# Nanobody edits against an OmpA-like domain

The target is an OmpA-like domain-containing protein from Acetobacteraceae.

Target sequence: MRRLLALALLWPGLALGQPRDFSCVGAEALEDDVFAVPFERGSDRLREVARTGIDTAAALAKAEPERNICVLGHADRSLGAESSTQLAARRARAVAQALAQRGVERDRVRAEARVTAYSGRLQEPGARAVTIVVMPAPR

Starting nanobody, numbered sequentially like the target: QVQLQESGGGLVQAGGSLRLSCKASGISVSRNIMTWYRQAPGKERELVALILGPNRIFTVDSVKGRFTISRDNVQNTVYLEMNNLKPEDTAVYYCNAFKQGSPPSYWGQGTQVTVSS

Backbone model:
């Protein structure tokens, strides 16, 4: 019994990547330490062009370990079903996984979807399918 | 209009030193994230070192203590000083400028570093 419970607790399953107690509210308004990650239309596959933003964000996160990371997948209603909330969430999770593969602790990373209103179309929709925001350090 | 030009590569014996330079035009090295990558034959391009804003530097563990990234804001140039070079450091070295918040990033053409044993 005790041996099985200890092995179950150590399995790299559902316990990995528990978020720290922090919020991504307001992250989309930040302009410093924001890294755009592009995706092809309708796709959640990470391509070579996405590596630079992810590499740089991971390097910053490792250099400044007190800062938490918000990974925002953007749904753009002007692009229809190819930019759905479900696709945005999958893209954000793919980028969060890529940060973890680069050694960023999972408990520092939250992946969330955002919906862009028509009034927000002045921001570069589509080219910023995901943004990685390295949040200011906690006060 | 952004251009990055690497120089300073060459052939060097193991244990030797090289200094790479990345001269930028059309973009400020002091206002952008500047990075050195390398690509060894048959391998993917990998990050080596970066400099973010004022005095924020990262180097990968495999070159920590041997490689130093720096910049000269007057010359608009980024450097990679490479010491105690090993055959494993043989690669094409690329400079990259990453503009925060938006694509694109910008690449130089690369400079070959070859370390013989």
């Amino acid at each position: 019994m005790r041996r099985l419970l200890a092995l179950a607790l150590l399995w790299p399953g559902l316990a990995l990547g528990q978020p720290r107690d922090f919020s991504c509210v307001g992250a989309e308004a930040l302009e410093d330490d924001v890294f755009a990650v592009p995706f092809e239309r309708g796709s959640d596959r990470l391509r070579e062009v996405a590596r630079t933003g992810i590499d740089t964000a991971a390097a910053l996160a490792k250099a400044e370990p007190e800062r938490n990371i918000c990974v925002l997948g953007h749904a753009d209603r002007s692009l229809g079903a190819e930019s759905s909330t479900q696709l945005a969430a999958r893209r954000a999770r793919a980028v969060a996984q890529a940060l973890a593969q680069r050694g960023v602790e999972r408990d520092r990373v939250r992946a969330e979807a955002r919906v862009t209103a028509y009034s927000g179309r002045l921001q570069e929709p589509g080219a910023r399918a995901v943004t990685i925001v390295v949040m200011p350090a906690p006060r | 209009q952004v251009q990055l030009q690497e120089s300073g590569g060459g052939l060097v014996q193991a244990g030797g030193s090289l200094r790479l330079s990345c001269k930028a035009s059309g973009i400020s090295v002091s206002r952008n994230i500047m990075t050195w990558y390398r690509q060894a034959p048959g391998k993917e391009r990998e990050l080596v070192a970066l400099i973010l804003g004022p005095n924020r530097i990262f180097t990968v563990d495999s070159v920590k203590g041997r490689f130093t990234i720096s910049r000269d804001n007057v010359q608009n140039t980024v450097y990679l000083e490479m010491n105690n070079l090993k055959p494993e450091d043989t690669a094409v070295y690329y400079c990259n400028a990453f503009k925060q918040g938006s694509p694109p990033s910008y690449w130089g053409q690369g400079t070959q570093v070859t370390v013989s044993s």

All structures and binding outcomes here are a model's predictions, not measurements.

## Contacts across the three CDR loops

Q: Binder Ile33 in CDR1 packs against target Phe35 and Thr56, while Ser102 in CDR3 grazes target Ala36 and Arg128. What do Ile33Leu and Ser102Ala do?

A: The pair is computed to be unfavorable. Leu33 keeps both contacts, Ala102 holds none, and framework Tyr37 and Leu47 lose their hydrogen bond and packing, respectively, with target Asp55. The interface may have shifted, through either edit.

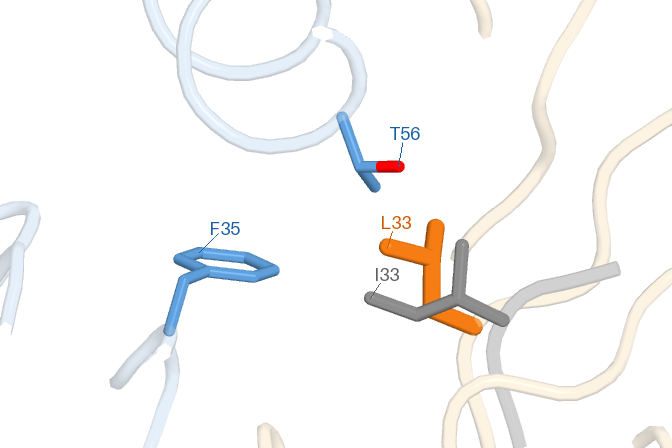
Ile33Leu beside target Phe35 and Thr56, with the old side chain gray, the new one orange and target residues blue. Throughout, dashed lines are the polar contacts of just the one model drawn; a bond that most other predictions lack is treated as absent in the text.

Q: Phe58 in CDR2 rests on target Ala59 and Lys62. How does Phe58Glu fare?

A: This variant is far less likely to bind, by the model, which cannot place it confidently. Burying a charge against this largely nonpolar helix surface is probably costly.

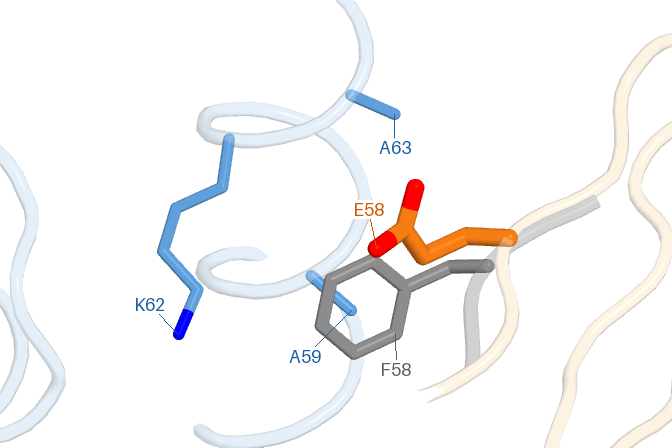
Phe58Glu with target Ala59, Lys62 and Ala63.

Q: In CDR3, Phe98 packs against target Phe35, Thr52 and Gly53, Pro103 meets Ala36, and Ser105 brushes Thr52. What follows from Phe98Tyr, Pro103Tyr and Ser105Thr?

A: Predicted binding is about unchanged. Tyr98 adds a hydrogen bond to the target's Ala36 backbone, Tyr103 reaches Pro38, Val49 and Ala127, and Thr105 still only brushes Thr52. Extra contacts need not bring a gain.

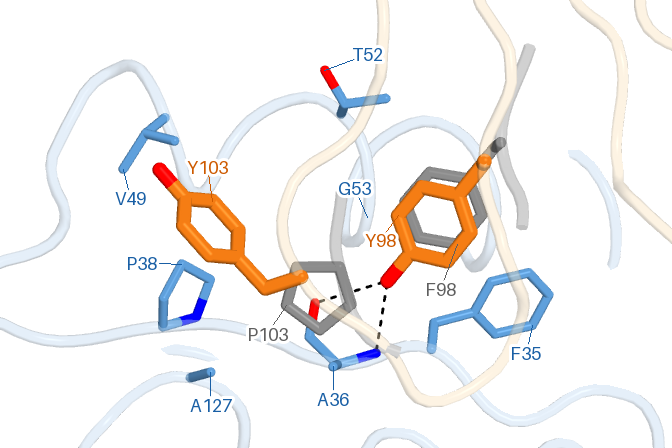
Phe98Tyr and Pro103Tyr among target Phe35, Ala36, Pro38, Val49, Thr52 and Ala127.

Q: What about Pro103Val alone, replacing the proline that meets target Ala36?

A: The edit is computed to be favorable, and this variant becomes the parent. Val103 has no stable contact, but binder Tyr37, Phe58 and Gln100 gain packing on target Arg51, Leu60 and Phe35, respectively. Removing proline's backbone constraint may let the loop settle differently.

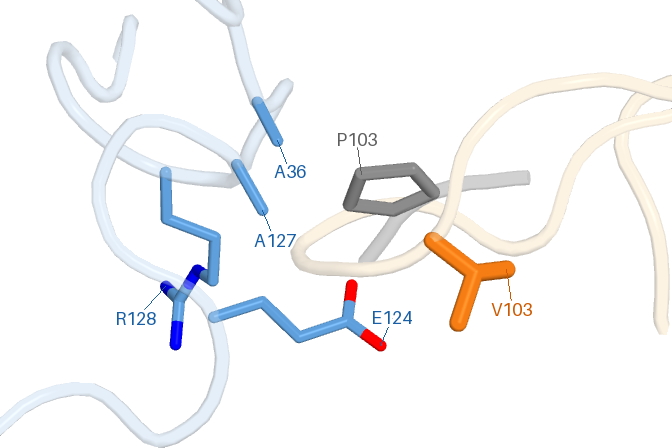
Pro103Val near target Ala36, Ala127 and Arg128.

Q: In CDR2, Leu50 packs on target Thr56, and Arg56 forms salt bridges with target Asp33 and Glu64, close to Arg67. Gly101 in CDR3 hydrogen-bonds through its backbone to target Val34 and Arg128. What do Leu50Gln, Arg56Glu and Gly101Glu do?

A: Together they are computed to be strongly unfavorable, leaving no reliable bound arrangement. Glu56 would face two acidic residues, a plausible cause, though the three effects cannot be separated.

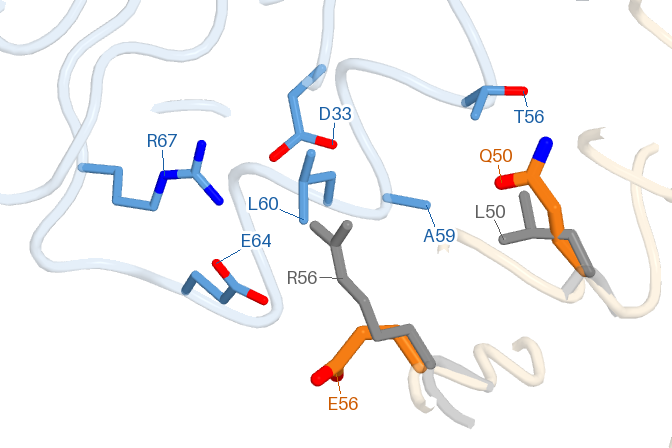
Arg56Glu and Leu50Gln overlaid on the parent's pose, with target Asp33, Thr56, Glu64 and Arg67.

Q: Ser102 only skims target Ala36 and Arg128. What does Ser102Tyr change?

A: The variant is about as likely to bind as the parent, by the model. Tyr102 merely skims Ala36, so its ring seems to add little. Binder Arg56 loses its salt bridge to target Glu64.

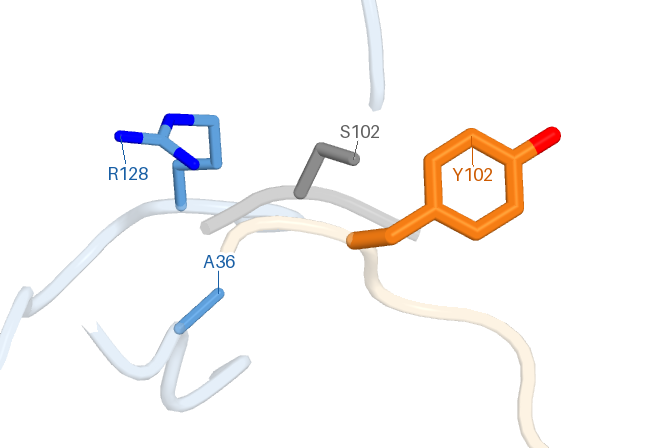
Ser102Tyr beside target Ala36 and Arg128.

## The target's helix face

Q: In this parent, Phe58 covers target Ala59, Leu60 and Ala63. How does Phe58Arg do?

A: By the model, it is much less likely to bind. Arg58 retains only Ala63, and binder Tyr37 loses target Arg51 and Asp55. With both charges faring badly, the patch appears to prefer a nonpolar partner.

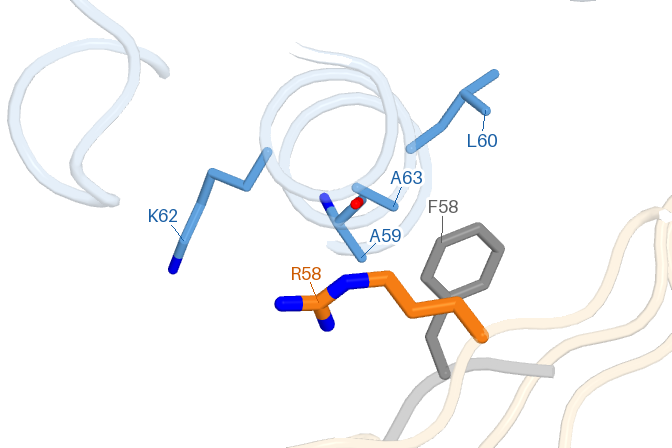
Phe58Arg against target Ala59, Leu60, Lys62 and Ala63.

Q: Binder Ile33 touches target Phe35 and Thr56, and Ser105 lightly meets Thr52. What comes of Ile33Val with Ser105Glu?

A: The variant is more likely to bind, by the model, and becomes the parent. Val33 keeps only Thr56, while Glu105 packs against Thr52 and hydrogen-bonds to it. Glutamate's longer reach may explain the gain, but neither edit is tested alone.

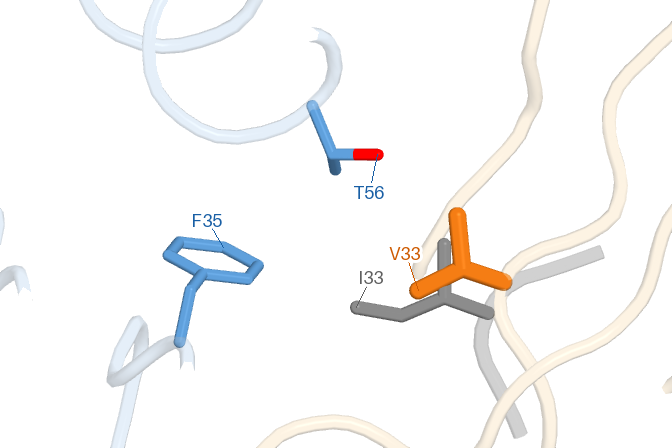
Ile33Val beside target Phe35 and Thr56.

Q: Phe58 now lies on target Ala59 and Lys62, while Asn55 in CDR2 and Lys99 in CDR3 have no lasting contact. What do Asn55Asp, Phe58Val and Lys99Arg do?

A: This set is computed to be favorable and is carried into the new parent. Val58 packs on target Ala59, Leu60 and Ala63, and binder Leu47 gains Ala59, although Tyr37 and Trp107 leave target Thr52. A compact nonpolar side chain may fit the helix more closely. Asp55 and Arg99 make no stable contact but could still contribute.

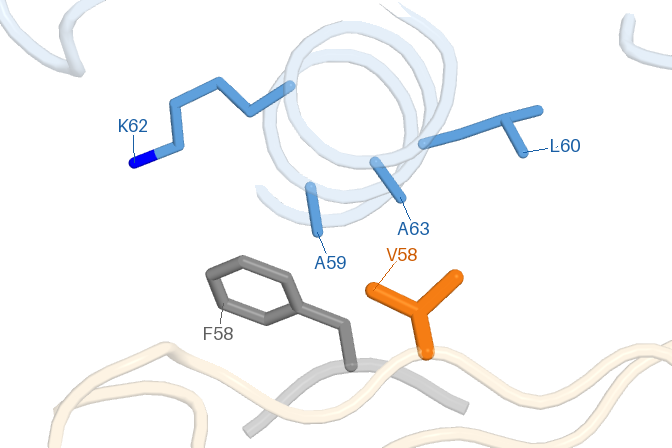
Phe58Val against target Ala59, Leu60, Lys62 and Ala63.

## The target's strand and the binder's loop periphery

Q: Gln100 hydrogen-bonds to the backbone of target Asp33 and Val34 and packs on Phe35. Asn32 in CDR1 and Pro54 in CDR2 hold no target contact. How do Asn32His, Pro54Ser and Gln100Asn fare?

A: They make the nanobody less likely to bind, by the model. Asn100 keeps only the Val34 bond, and His32 and Ser54 engage nothing. Asparagine, one carbon shorter, may not span the same partners.

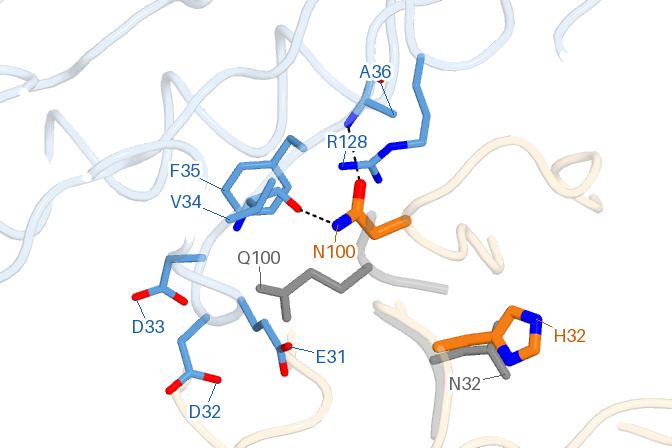
Gln100Asn and Asn32His, with target Asp33, Val34 and Phe35.

Q: Arg31 in CDR1 and Gly53 in CDR2 also lack stable contacts. What if Arg31Asn and Gly53Thr accompany Gln100Asn, at the residue touching target Asp33, Val34 and Phe35?

A: The combination is computed to be unfavorable. Asn100 bonds to the backbone of target Glu31 and Val34 but loses Asp33 and Phe35, while Asn31 and Thr53 stay unengaged. Suspicion falls on the shared edit at 100.

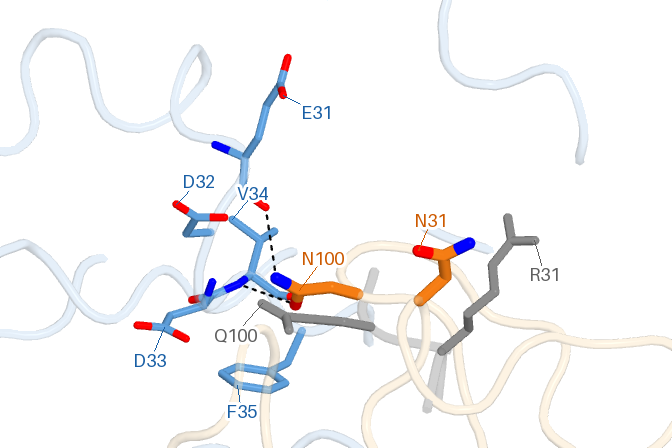
Gln100Asn and Arg31Asn, with target Glu31, Asp33, Val34 and Phe35.

Q: What does Asn32His do alone, at a position with no steady partner?

A: It is computed to be neutral. His32 finds no partner either, so it probably did not drive the earlier loss.

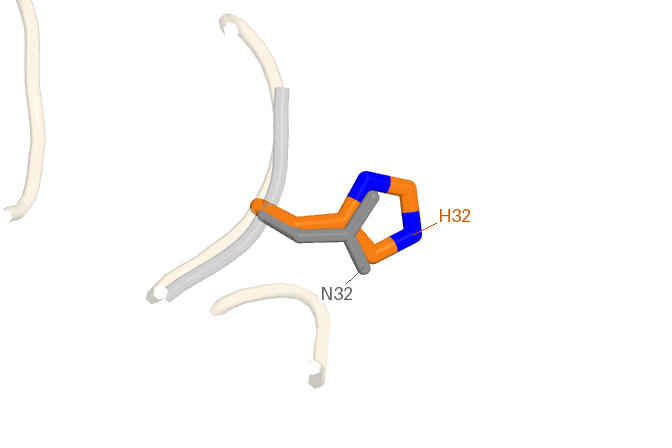
Asn32His, with no target residue near enough to show.

Q: What about the other two edits, Pro54Ser away from the contacts and Gln100Asn beside target Asp33, Val34 and Phe35?

A: By the model, this variant is less likely to bind. Asn100 keeps Val34 and Phe35 but loses Asp33. Binder Gly101 also loses its bond to target Val34, and Phe98 leaves Phe35. Gln100Asn is common to three losses and is the likely cause, though never isolated.

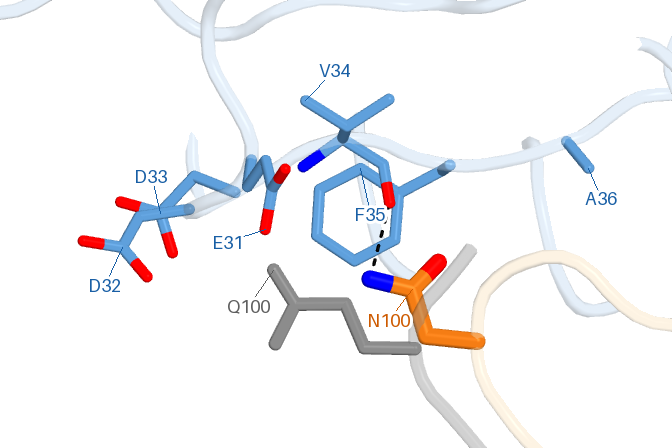
Gln100Asn beside target Asp33, Val34 and Phe35.

Q: Binder Gly53 has no stable contact. What does Gly53Thr do alone?

A: Computed binding stays about level. Thr53 engages nothing, binder Leu52 gains target Phe35 and Leu60, and Gln100 trades its Asp33 and Val34 bonds for one to Glu31. These changes may offset each other.

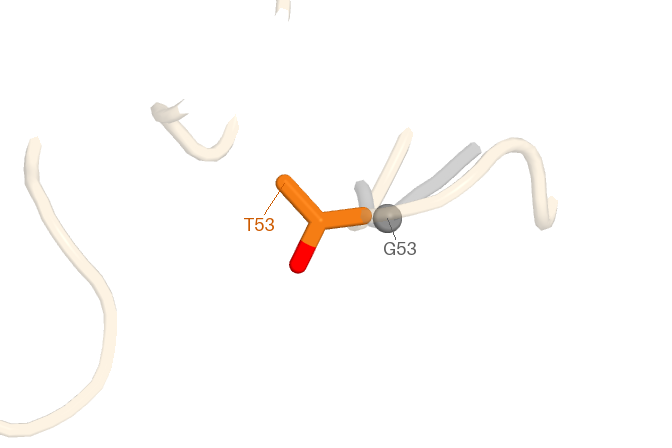
Gly53Thr, with no target residue close enough to draw.

Q: Gly101 makes a backbone-to-backbone hydrogen bond with target Val34 and also bonds to Arg128. How does Gly101Asp fare?

A: The edit is computed to be unfavorable. Asp101 keeps Arg128 but loses Val34, and binder Gln100 loses target Asp33 while gaining a backbone bond to Ala36. A side chain here probably displaces the loop along the strand.

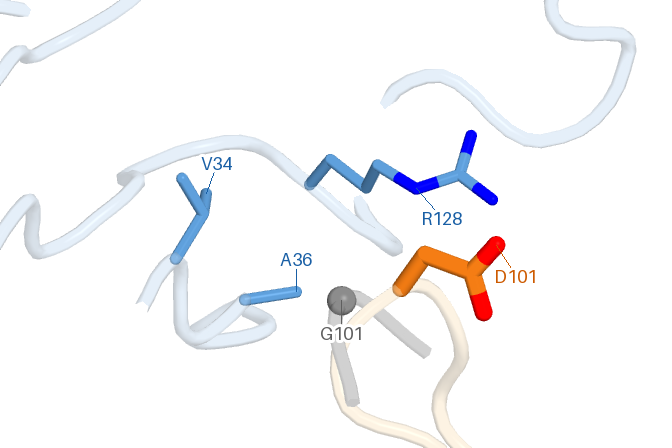
Gly101Asp with target Val34, Ala36 and Arg128.

Q: What does the longer Gly101Glu do in place of the glycine bonded to target Val34 and Arg128?

A: This variant too is less likely to bind, by the model. Glu101 only grazes target Ala36 and Arg128, and Gln100 again exchanges Asp33 for Ala36. Neither acid forms a salt bridge with Arg128, and glycine's small size or backbone freedom seems more valuable.

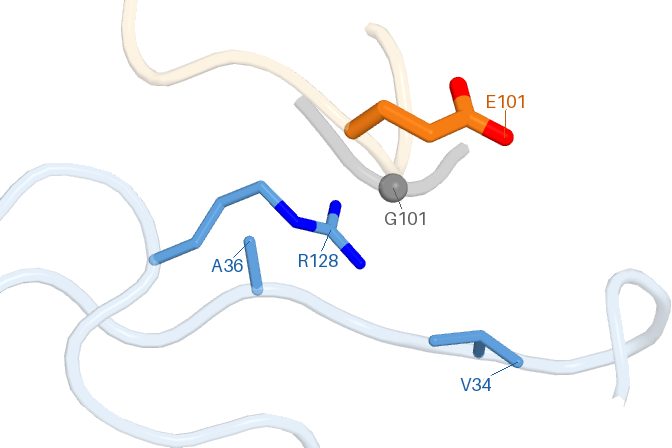
Gly101Glu with target Val34, Ala36 and Arg128.

## The whole interface

The best design carries Ile33Val, Asn55Asp, Phe58Val, Lys99Arg, Pro103Val and Ser105Glu. By the model, it is far more likely to bind than the starting nanobody, and its interface is predicted with confidence.

Final sequence: QVQLQESGGGLVQAGGSLRLSCKASGISVSRNVMTWYRQAPGKERELVALILGPDRIVTVDSVKGRFTISRDNVQNTVYLEMNNLKPEDTAVYYCNAFRQGSVPEYWGQGTQVTVSS

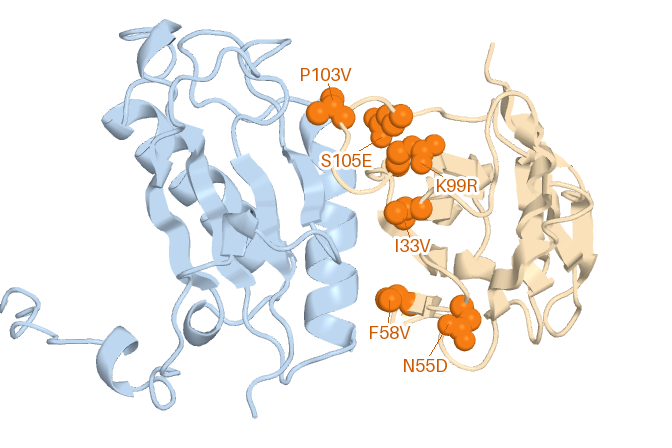
The final complex, with the target pale blue, the binder pale orange and side chains changed from the start as orange spheres.

Along the target's helix, the predictions favor nonpolar binder side chains: Val58 on Ala59, Leu60 and Ala63, Leu47 on Asp55 and Ala59, Leu50 on Thr56, and Phe98 across Thr52, Thr56 and the strand's Phe35. Polar partners complete the fit. Binder Tyr37 hydrogen-bonds to target Asp55 and Glu105 to Thr52, while Arg45 pairs with target Glu48, and Arg56 with Asp33 and Glu64.

At the target's strand, the predictions favor glutamine's reach at binder position 100 and glycine at 101, both bonding to the target backbone. They prefer valine to proline at 103, which in the final design packs on target Pro38 and Ala127.

They argue against either charge at binder position 58 and an acid at 101. Less certainly, since those edits came with others, they also disfavor asparagine at 100 and a charge reversal at 56.